# Designing a nanobody against a CENP-V/GFA domain protein

The target is a CENP-V/GFA domain-containing protein from Hyphomicrobiales.

Target sequence: MNGEKLHTGSCRCGLIGAEARADPILCSYCHCRDCRKQTGAPVMAFVGFREGDLAWLGQPQTWRSGGVERSFCGNCGSQIGYRDDQLPGEVYLSLGFMDAPENYPPTLHAFESRRLPFLHLDDDLPRYAGFSIGR

Starting nanobody, numbered sequentially along the chain: EVQLVESGGGLVQAGGSLRLSCAASGFDISRYRNYWYRQAPGKEREWVAAIMDNGTLNYADSVKGRFTISRDNSKNTVYLQMNSLKPEDTAVYYCNVLIIDESRDVYRYWGQGTQVTVSS

In silico complex, binder last:
């Protein structure tokens, strides 16, 4: 259908893309140590989708540790997605992977107990020590 | 008005070649991502190839090494060169574009499609 609104993302080199017609199920900050180690950034932001709502352009590489799977572009190293065995059927895309990231403001902070003390985010969002409520 | 018009489809024998064209109007093709999709009878529409907005080219595994996507910005046209065609390449081929508007919404526009038939 022409003019149909989509959610899209792409890696830095363009080799990997993802698209969804349905809206994200969750947009969040994550302060956990693993996200910092994986990205090199002081905080991560995610745009979560149901796995069945995503269509992929190209195939990201994956790395699994424990119950967590991270995906990335094998050509440029872009961090792309996150799956957790405790969150079946959900894929969390990196906010920076989204083509219009300004459309996906986080709605909460997860793992706030791990936030770096010099990082100050001036918002009134709910803050959880671990996963958000109901997770 | 955004419009995409495909041409160049036809009947070809297995092992042959075709070049599809997608003439664009109402926008600058070089600013956005461009795709080819195809749909065989009784099947879901499937992705074939893409030019990303940074110029990177991507292909579905089933067509890698046989198909080449390209564009000519001076003609505002996207192409799909299809070589070593197989009967399973028989489909209606659609081009499309992914456009980000002033409100930062992302939209996809489709052409009408062009039939490719590969005889054995």

All structures and binding effects here are computed, not measured.

## 1. R33Y/N58Y

Binder Arg33, in CDR1, forms a salt bridge with target Asp99, while Asn58 in CDR2 grazes target Gly14. Replacing both with tyrosine is computed to be strongly unfavorable, and the starting design remains the reference. No reliable pose emerges. Losing the charge pair may matter, but so may the bulk added at 58.

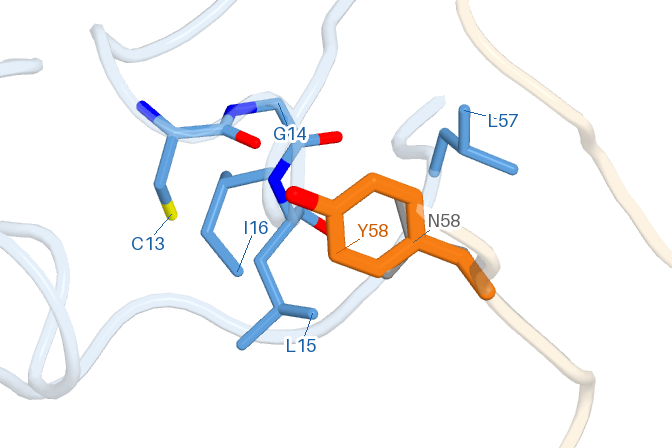
N58Y, overlaid on the earlier pose, near target Cys13, Gly14 and Leu15, with the old side chain gray, the new orange and the target blue. The close-ups each come from a single predicted structure, whose polar contacts are dashed; the text goes by what most predictions agree on, which may be fewer bonds.

## 2. R33K/Y35F/D105E

Binder Arg33 pairs with target Asp99, Tyr35 in CDR1 has no stable contact, and Asp105 in CDR3 pairs with target Lys5. The combination is computed to be favorable and becomes the reference. Both salt bridges survive, Lys33 adds a hydrogen bond to target Ser10, and Phe35 meets target Leu57. Preserving charge while adding nonpolar contact plausibly helps.

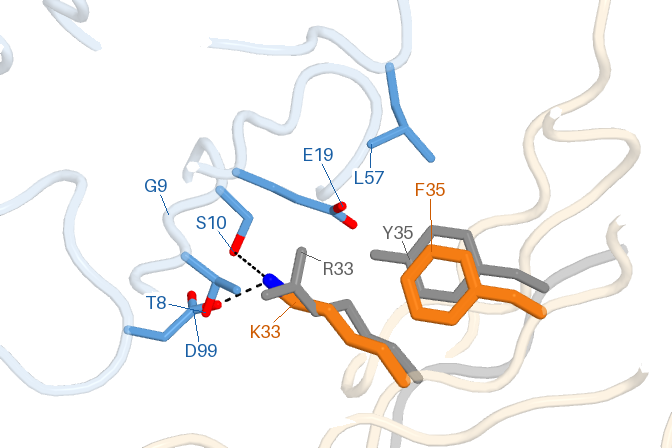
R33K and Y35F with target Ser10, Leu57 and Asp99.

## 3. T56S/Y107M

In CDR2, Thr56 hydrogen-bonds to the target's Cys13 backbone and touches its Gly14 and Leu15. In CDR3, Tyr107 lies along target Gly3, Glu4 and Lys5. The pair is computed to be unfavorable. Ser56, a methyl group shorter, loses Leu15. Met107 keeps the same neighbors but may cover them less well than a flat ring.

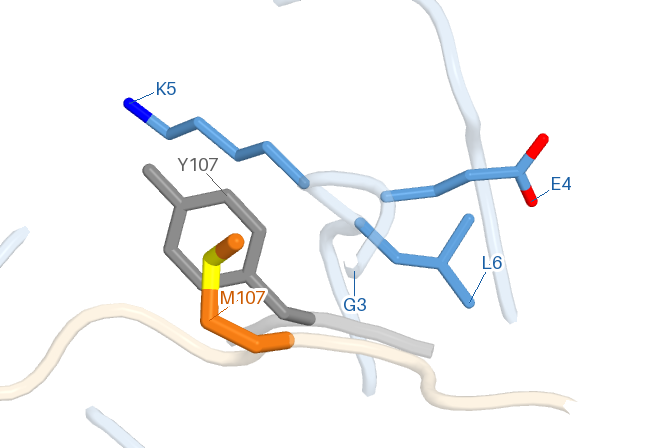
Y107M beside target Gly3, Glu4 and Lys5.

## 4. T56R/L98V/Y107D

Binder Thr56 and Tyr107 change again, along with CDR3 Leu98, which rests on target Thr8. The result is computed to be highly unfavorable, with no dependable placement of the nanobody. Aspartate near target Glu4 could be repelled, though any of the mutations might be responsible.

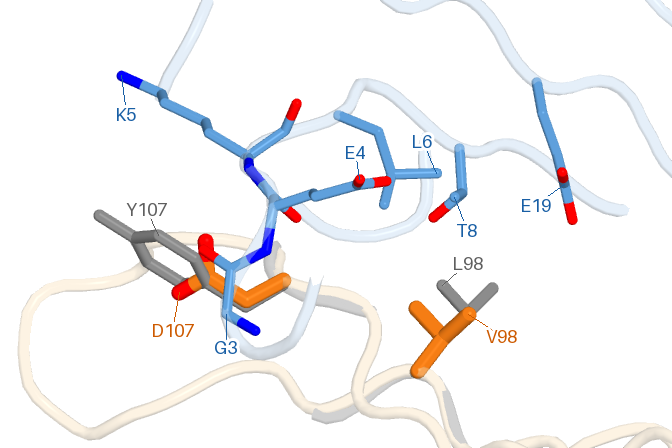
Y107D and L98V near target Glu4, Lys5 and Thr8.

## 5. R108K

CDR3 Arg108 makes a backbone hydrogen bond with target Glu4, touches Leu6 and forms a salt bridge with Glu19. Lysine here is computed to be unfavorable. It keeps all these contacts, so they do not explain the result. Arginine's broader guanidinium group may pair better with the carboxylate.

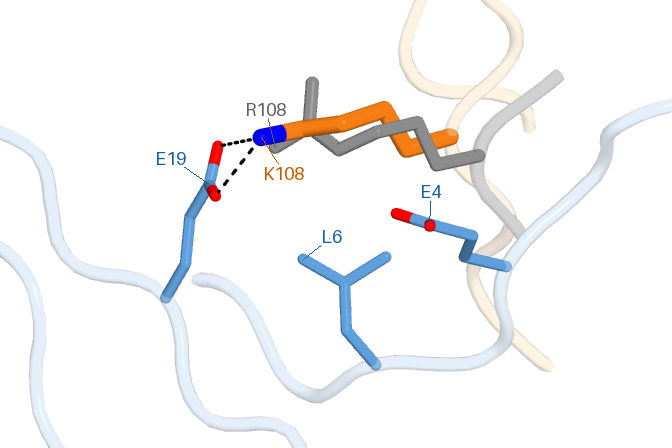
R108K with target Glu4, Leu6 and Glu19.

## 6. R108T/Y109T

Beside Arg108, the partner of target Glu19, binder Tyr109 covers target Asn2 and Gly3. Threonine at both positions is computed to be very unfavorable, leaving the pose uncertain. These short side chains probably replace neither the charge nor the aromatic surface.

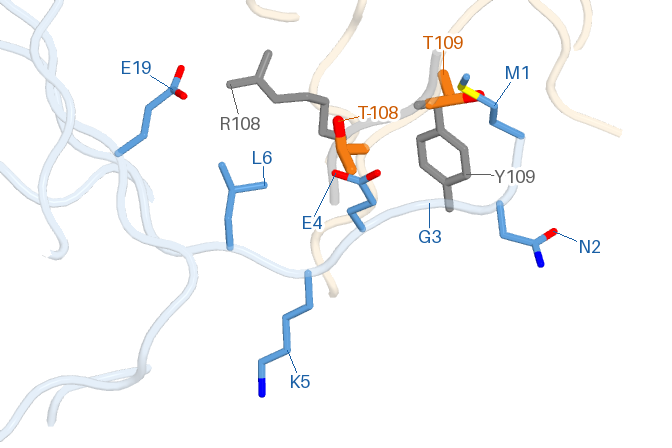
R108T and Y109T, overlaid on the earlier pose, near target Asn2, Gly3 and Glu19.

## 7. F35W/Y109L

Binder Phe35 touches target Leu57, and Tyr109 sits against target Asn2 and Gly3. This design is computed to be unfavorable. The pose shifts, Trp35 meets target Gly14, and Leu109 has no lasting contact. Binder Arg108 also loses its backbone bond to target Glu4, suggesting a looser hold on the target's N-terminus.

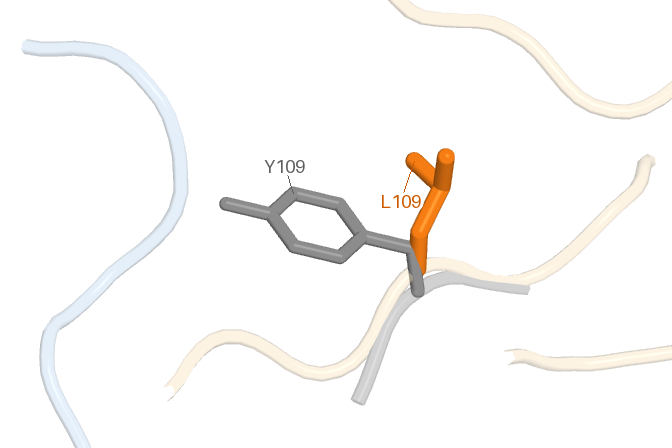
Y109L, with the old binder overlaid on the new pose and no target residue close enough to draw.

## 8. F35E/I100K/Y107W

Binder Phe35 contacts target Leu57, Ile100 in CDR3 brushes target Asp99, and Tyr107 lines target Gly3 to Lys5. Together these mutations are computed to be strongly unfavorable, and no credible pose results. Putting charges at nonpolar positions may be costly, as may the larger ring.

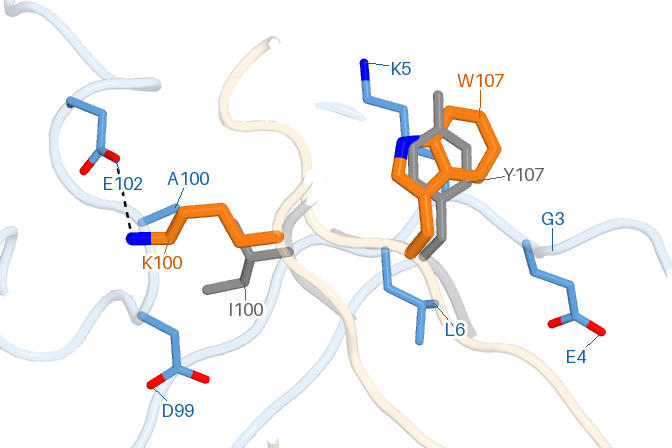
Y107W and I100K near target Glu4, Lys5, Asp99 and Glu102.

## 9. N54D/Y107F/Y109L

CDR2 Asn54 hydrogen-bonds to the backbone of target Arg12 and Cys13, while binder Tyr107 and Tyr109 cover the target's N-terminal loop. The trio is computed to be unfavorable. In a shifted pose, Asp54 and Leu109 disengage and Phe107 touches only target Met1. Contacts form at target Gly14 and Asp99, but apparently cannot offset the losses, which include bonds to target Lys5, Leu6 and Ser10.

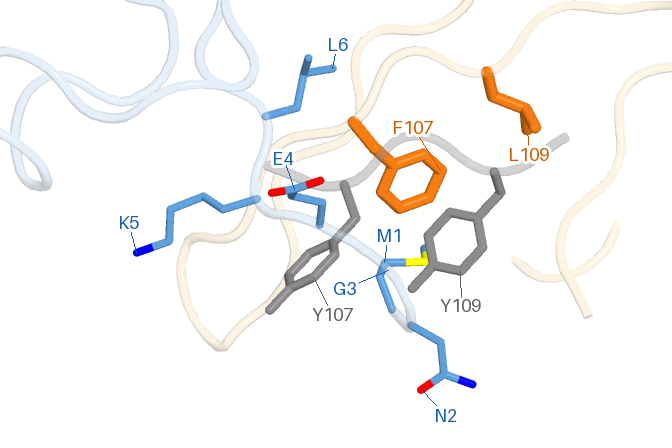
Y107F and Y109L with target Met1 through Leu6.

## 10. L57I/R104L

The binder's own Leu57, in CDR2, skims target Leu15. CDR3 Arg104 forms a salt bridge with target Glu102 and a backbone hydrogen bond to Asn103. The change is computed to be favorable, giving a new reference.

Ile57 makes no stable contact, while Leu104 keeps the backbone bond and leans on Glu102, so that salt bridge appears dispensable. The pose shifts: binder Phe35 and Trp47 engage target Gly14, and Ile100 settles against target Asp99. This packing may outweigh the lost bonds to target Glu4, Lys5 and Ser10.

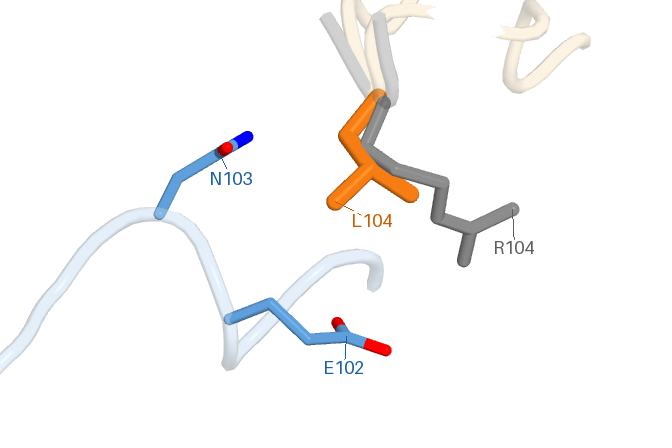
R104L beside target Glu102 and Asn103.

## 11. I29G

CDR1 Ile29 has no persistent contact with the target. Glycine in its place is computed to be favorable and is carried forward. It makes no contact either, but binder Arg31 gains a hydrogen bond to the backbone of target Asp99 and Leu98 packs against that residue, while Tyr37 leaves target Leu57. Glycine's flexibility may let CDR1 settle differently.

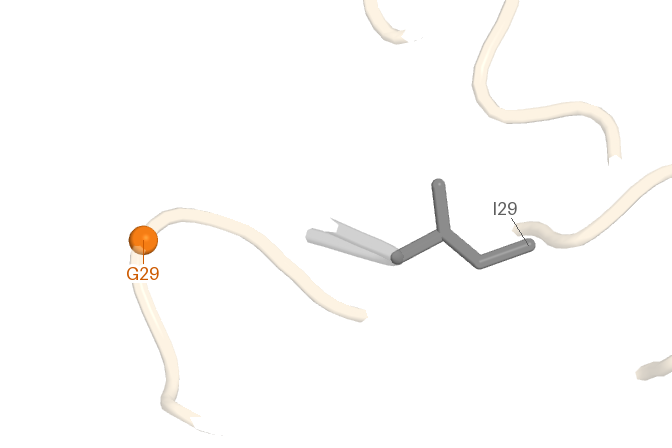
I29G, with the old binder overlaid on the new pose and no target residue within drawing range.

## 12. R31S/Y107L

CDR1 Arg31 bonds to the target's Asp99 backbone and pairs with its Glu102, while binder Tyr107 spans target Gly3 to Lys5. This pair is computed to be highly unfavorable. Ser31 loses contact and Leu107 retains only Lys5. Binder Trp47 also leaves target Cys13, and Arg108 leaves target Leu57. Both smaller side chains seem to give up useful reach.

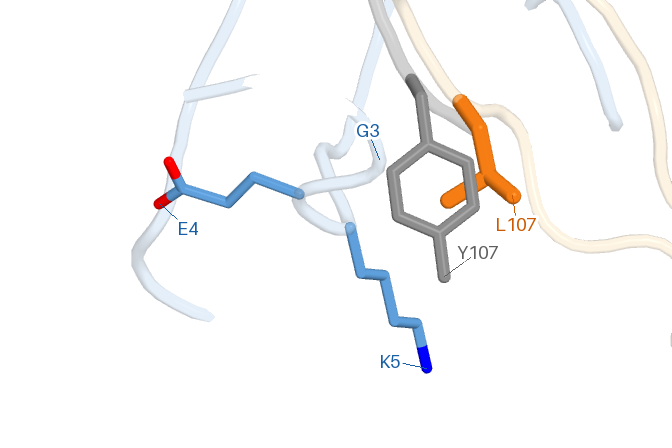
Y107L with target Gly3, Glu4 and Lys5.

## 13. F35I/R108K/Y109W

Binder Phe35 now rests on target Gly14, Arg108 contacts target Glu19 and Leu57, and Tyr109 covers target Asn2 and Gly3. Changing all three is computed to be very unfavorable, with no trustworthy pose. R108K was already unfavorable alone, and the other mutations may compound it.

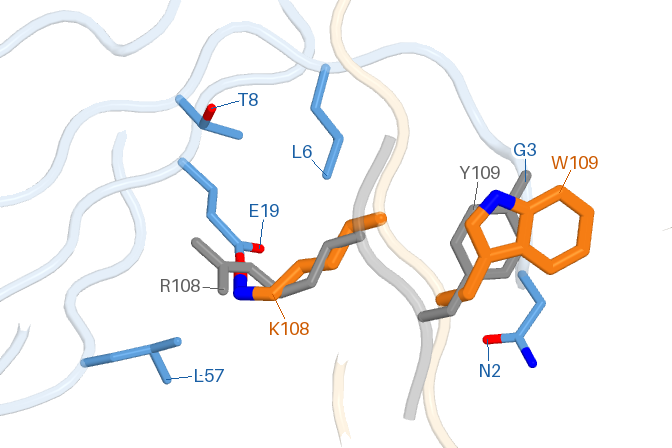
R108K and Y109W near target Asn2, Gly3, Glu19 and Leu57.

## 14. D28T/D101T

Neither Asp28 in CDR1 nor Asp101 in CDR3 has a stable target contact. The double threonine design is computed to be favorable and becomes the reference. The threonines make no stable contact either, so contacts offer no explanation. Removing negative charge might ease the approach to target Asp99 and Glu102.

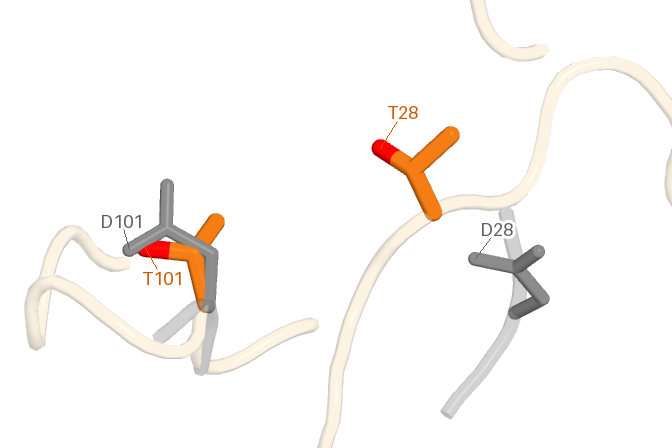
D28T and D101T, with no target residue near enough to draw.

## 15. F35Y/N58S

Binder Phe35 touches target Gly14, and Asn58 lies against target Cys13, hydrogen-bonding to its backbone. The change is computed to be roughly neutral, so the reference stands. Tyr35 keeps Gly14, and Ser58 touches Cys13 without the hydrogen bond. Both seem tolerated, unless their effects cancel.

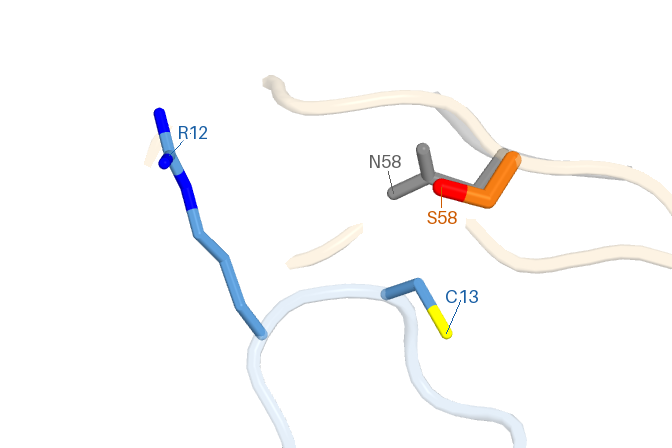
N58S beside target Arg12 and Cys13.

## 16. I100A/L104F

Binder Ile100 packs against target Asp99, while Leu104 touches target Glu102 and bonds through its backbone to Asn103. These mutations are computed to be unfavorable. Phe104 keeps leucine's contacts, but Ala100 no longer reaches the target, making the lost packing a likely cause.

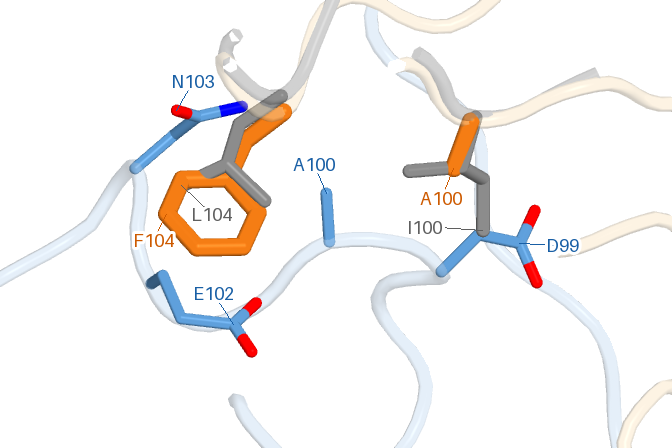
L104F and I100A with target Asp99, Glu102 and Asn103.

## 17. K33R

Binder Lys33 forms a salt bridge with target Asp99. Restoring arginine is computed to be unfavorable. Arg33 keeps the bridge, packs against Asp99 and hydrogen-bonds to target Ser10, but binder Trp47 loses its bond to the target's Gly14 backbone. A locally richer fit may disturb a neighboring one.

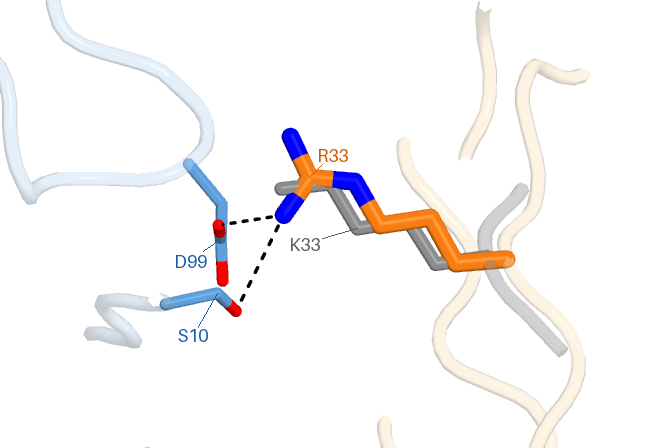
K33R with target Ser10 and Asp99.

## The resulting nanobody

Design 14 is the best overall, carrying D28T/I29G/R33K/Y35F/L57I/D101T/R104L/D105E. It is computed to be far more favorable than the start, with a confidently predicted interface.

Final sequence: EVQLVESGGGLVQAGGSLRLSCAASGFTGSRYKNFWYRQAPGKEREWVAAIMDNGTINYADSVKGRFTISRDNSKNTVYLQMNSLKPEDTAVYYCNVLIITESLEVYRYWGQGTQVTVSS

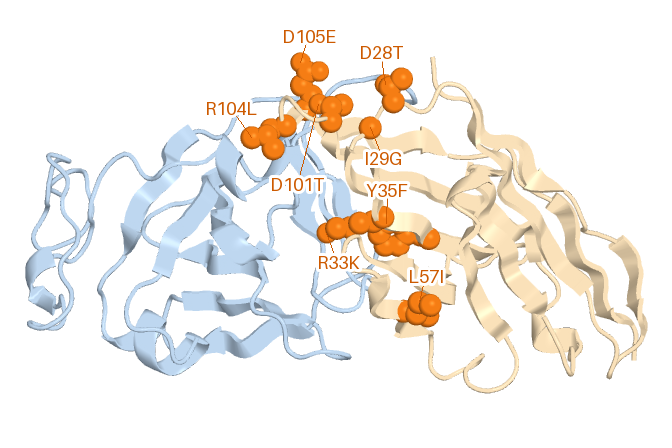
The final complex, with the target pale blue, the binder pale orange and mutated side chains as orange spheres.

## What the predictions favor

Along the target's N-terminal loop, the predictions favor binder Tyr107 and Tyr109, with backbone hydrogen bonds from Val106 to target Leu6 and from Trp110 to target Asn2. Every design replacing either tyrosine is unfavorable, although each also carries other mutations. Opposite target Glu19, arginine is preferred to lysine at binder position 108.

Around target Asp99, they favor lysine at binder position 33, flanked by nonpolar Leu98 and Ile100. Leucine at 104 suffices against target Glu102. The target's Cys13–Leu15 loop is met by binder Trp47, Met52, Asn58 and phenylalanine or possibly tyrosine at 35. Away from the contacts, glycine at 29 and the threonine pair at 28 and 101 are favored.

The predictions argue against shrinking the side chains at binder positions 31, 100 and 107–109, or placing charges at its packing positions, though this evidence comes from combined mutations.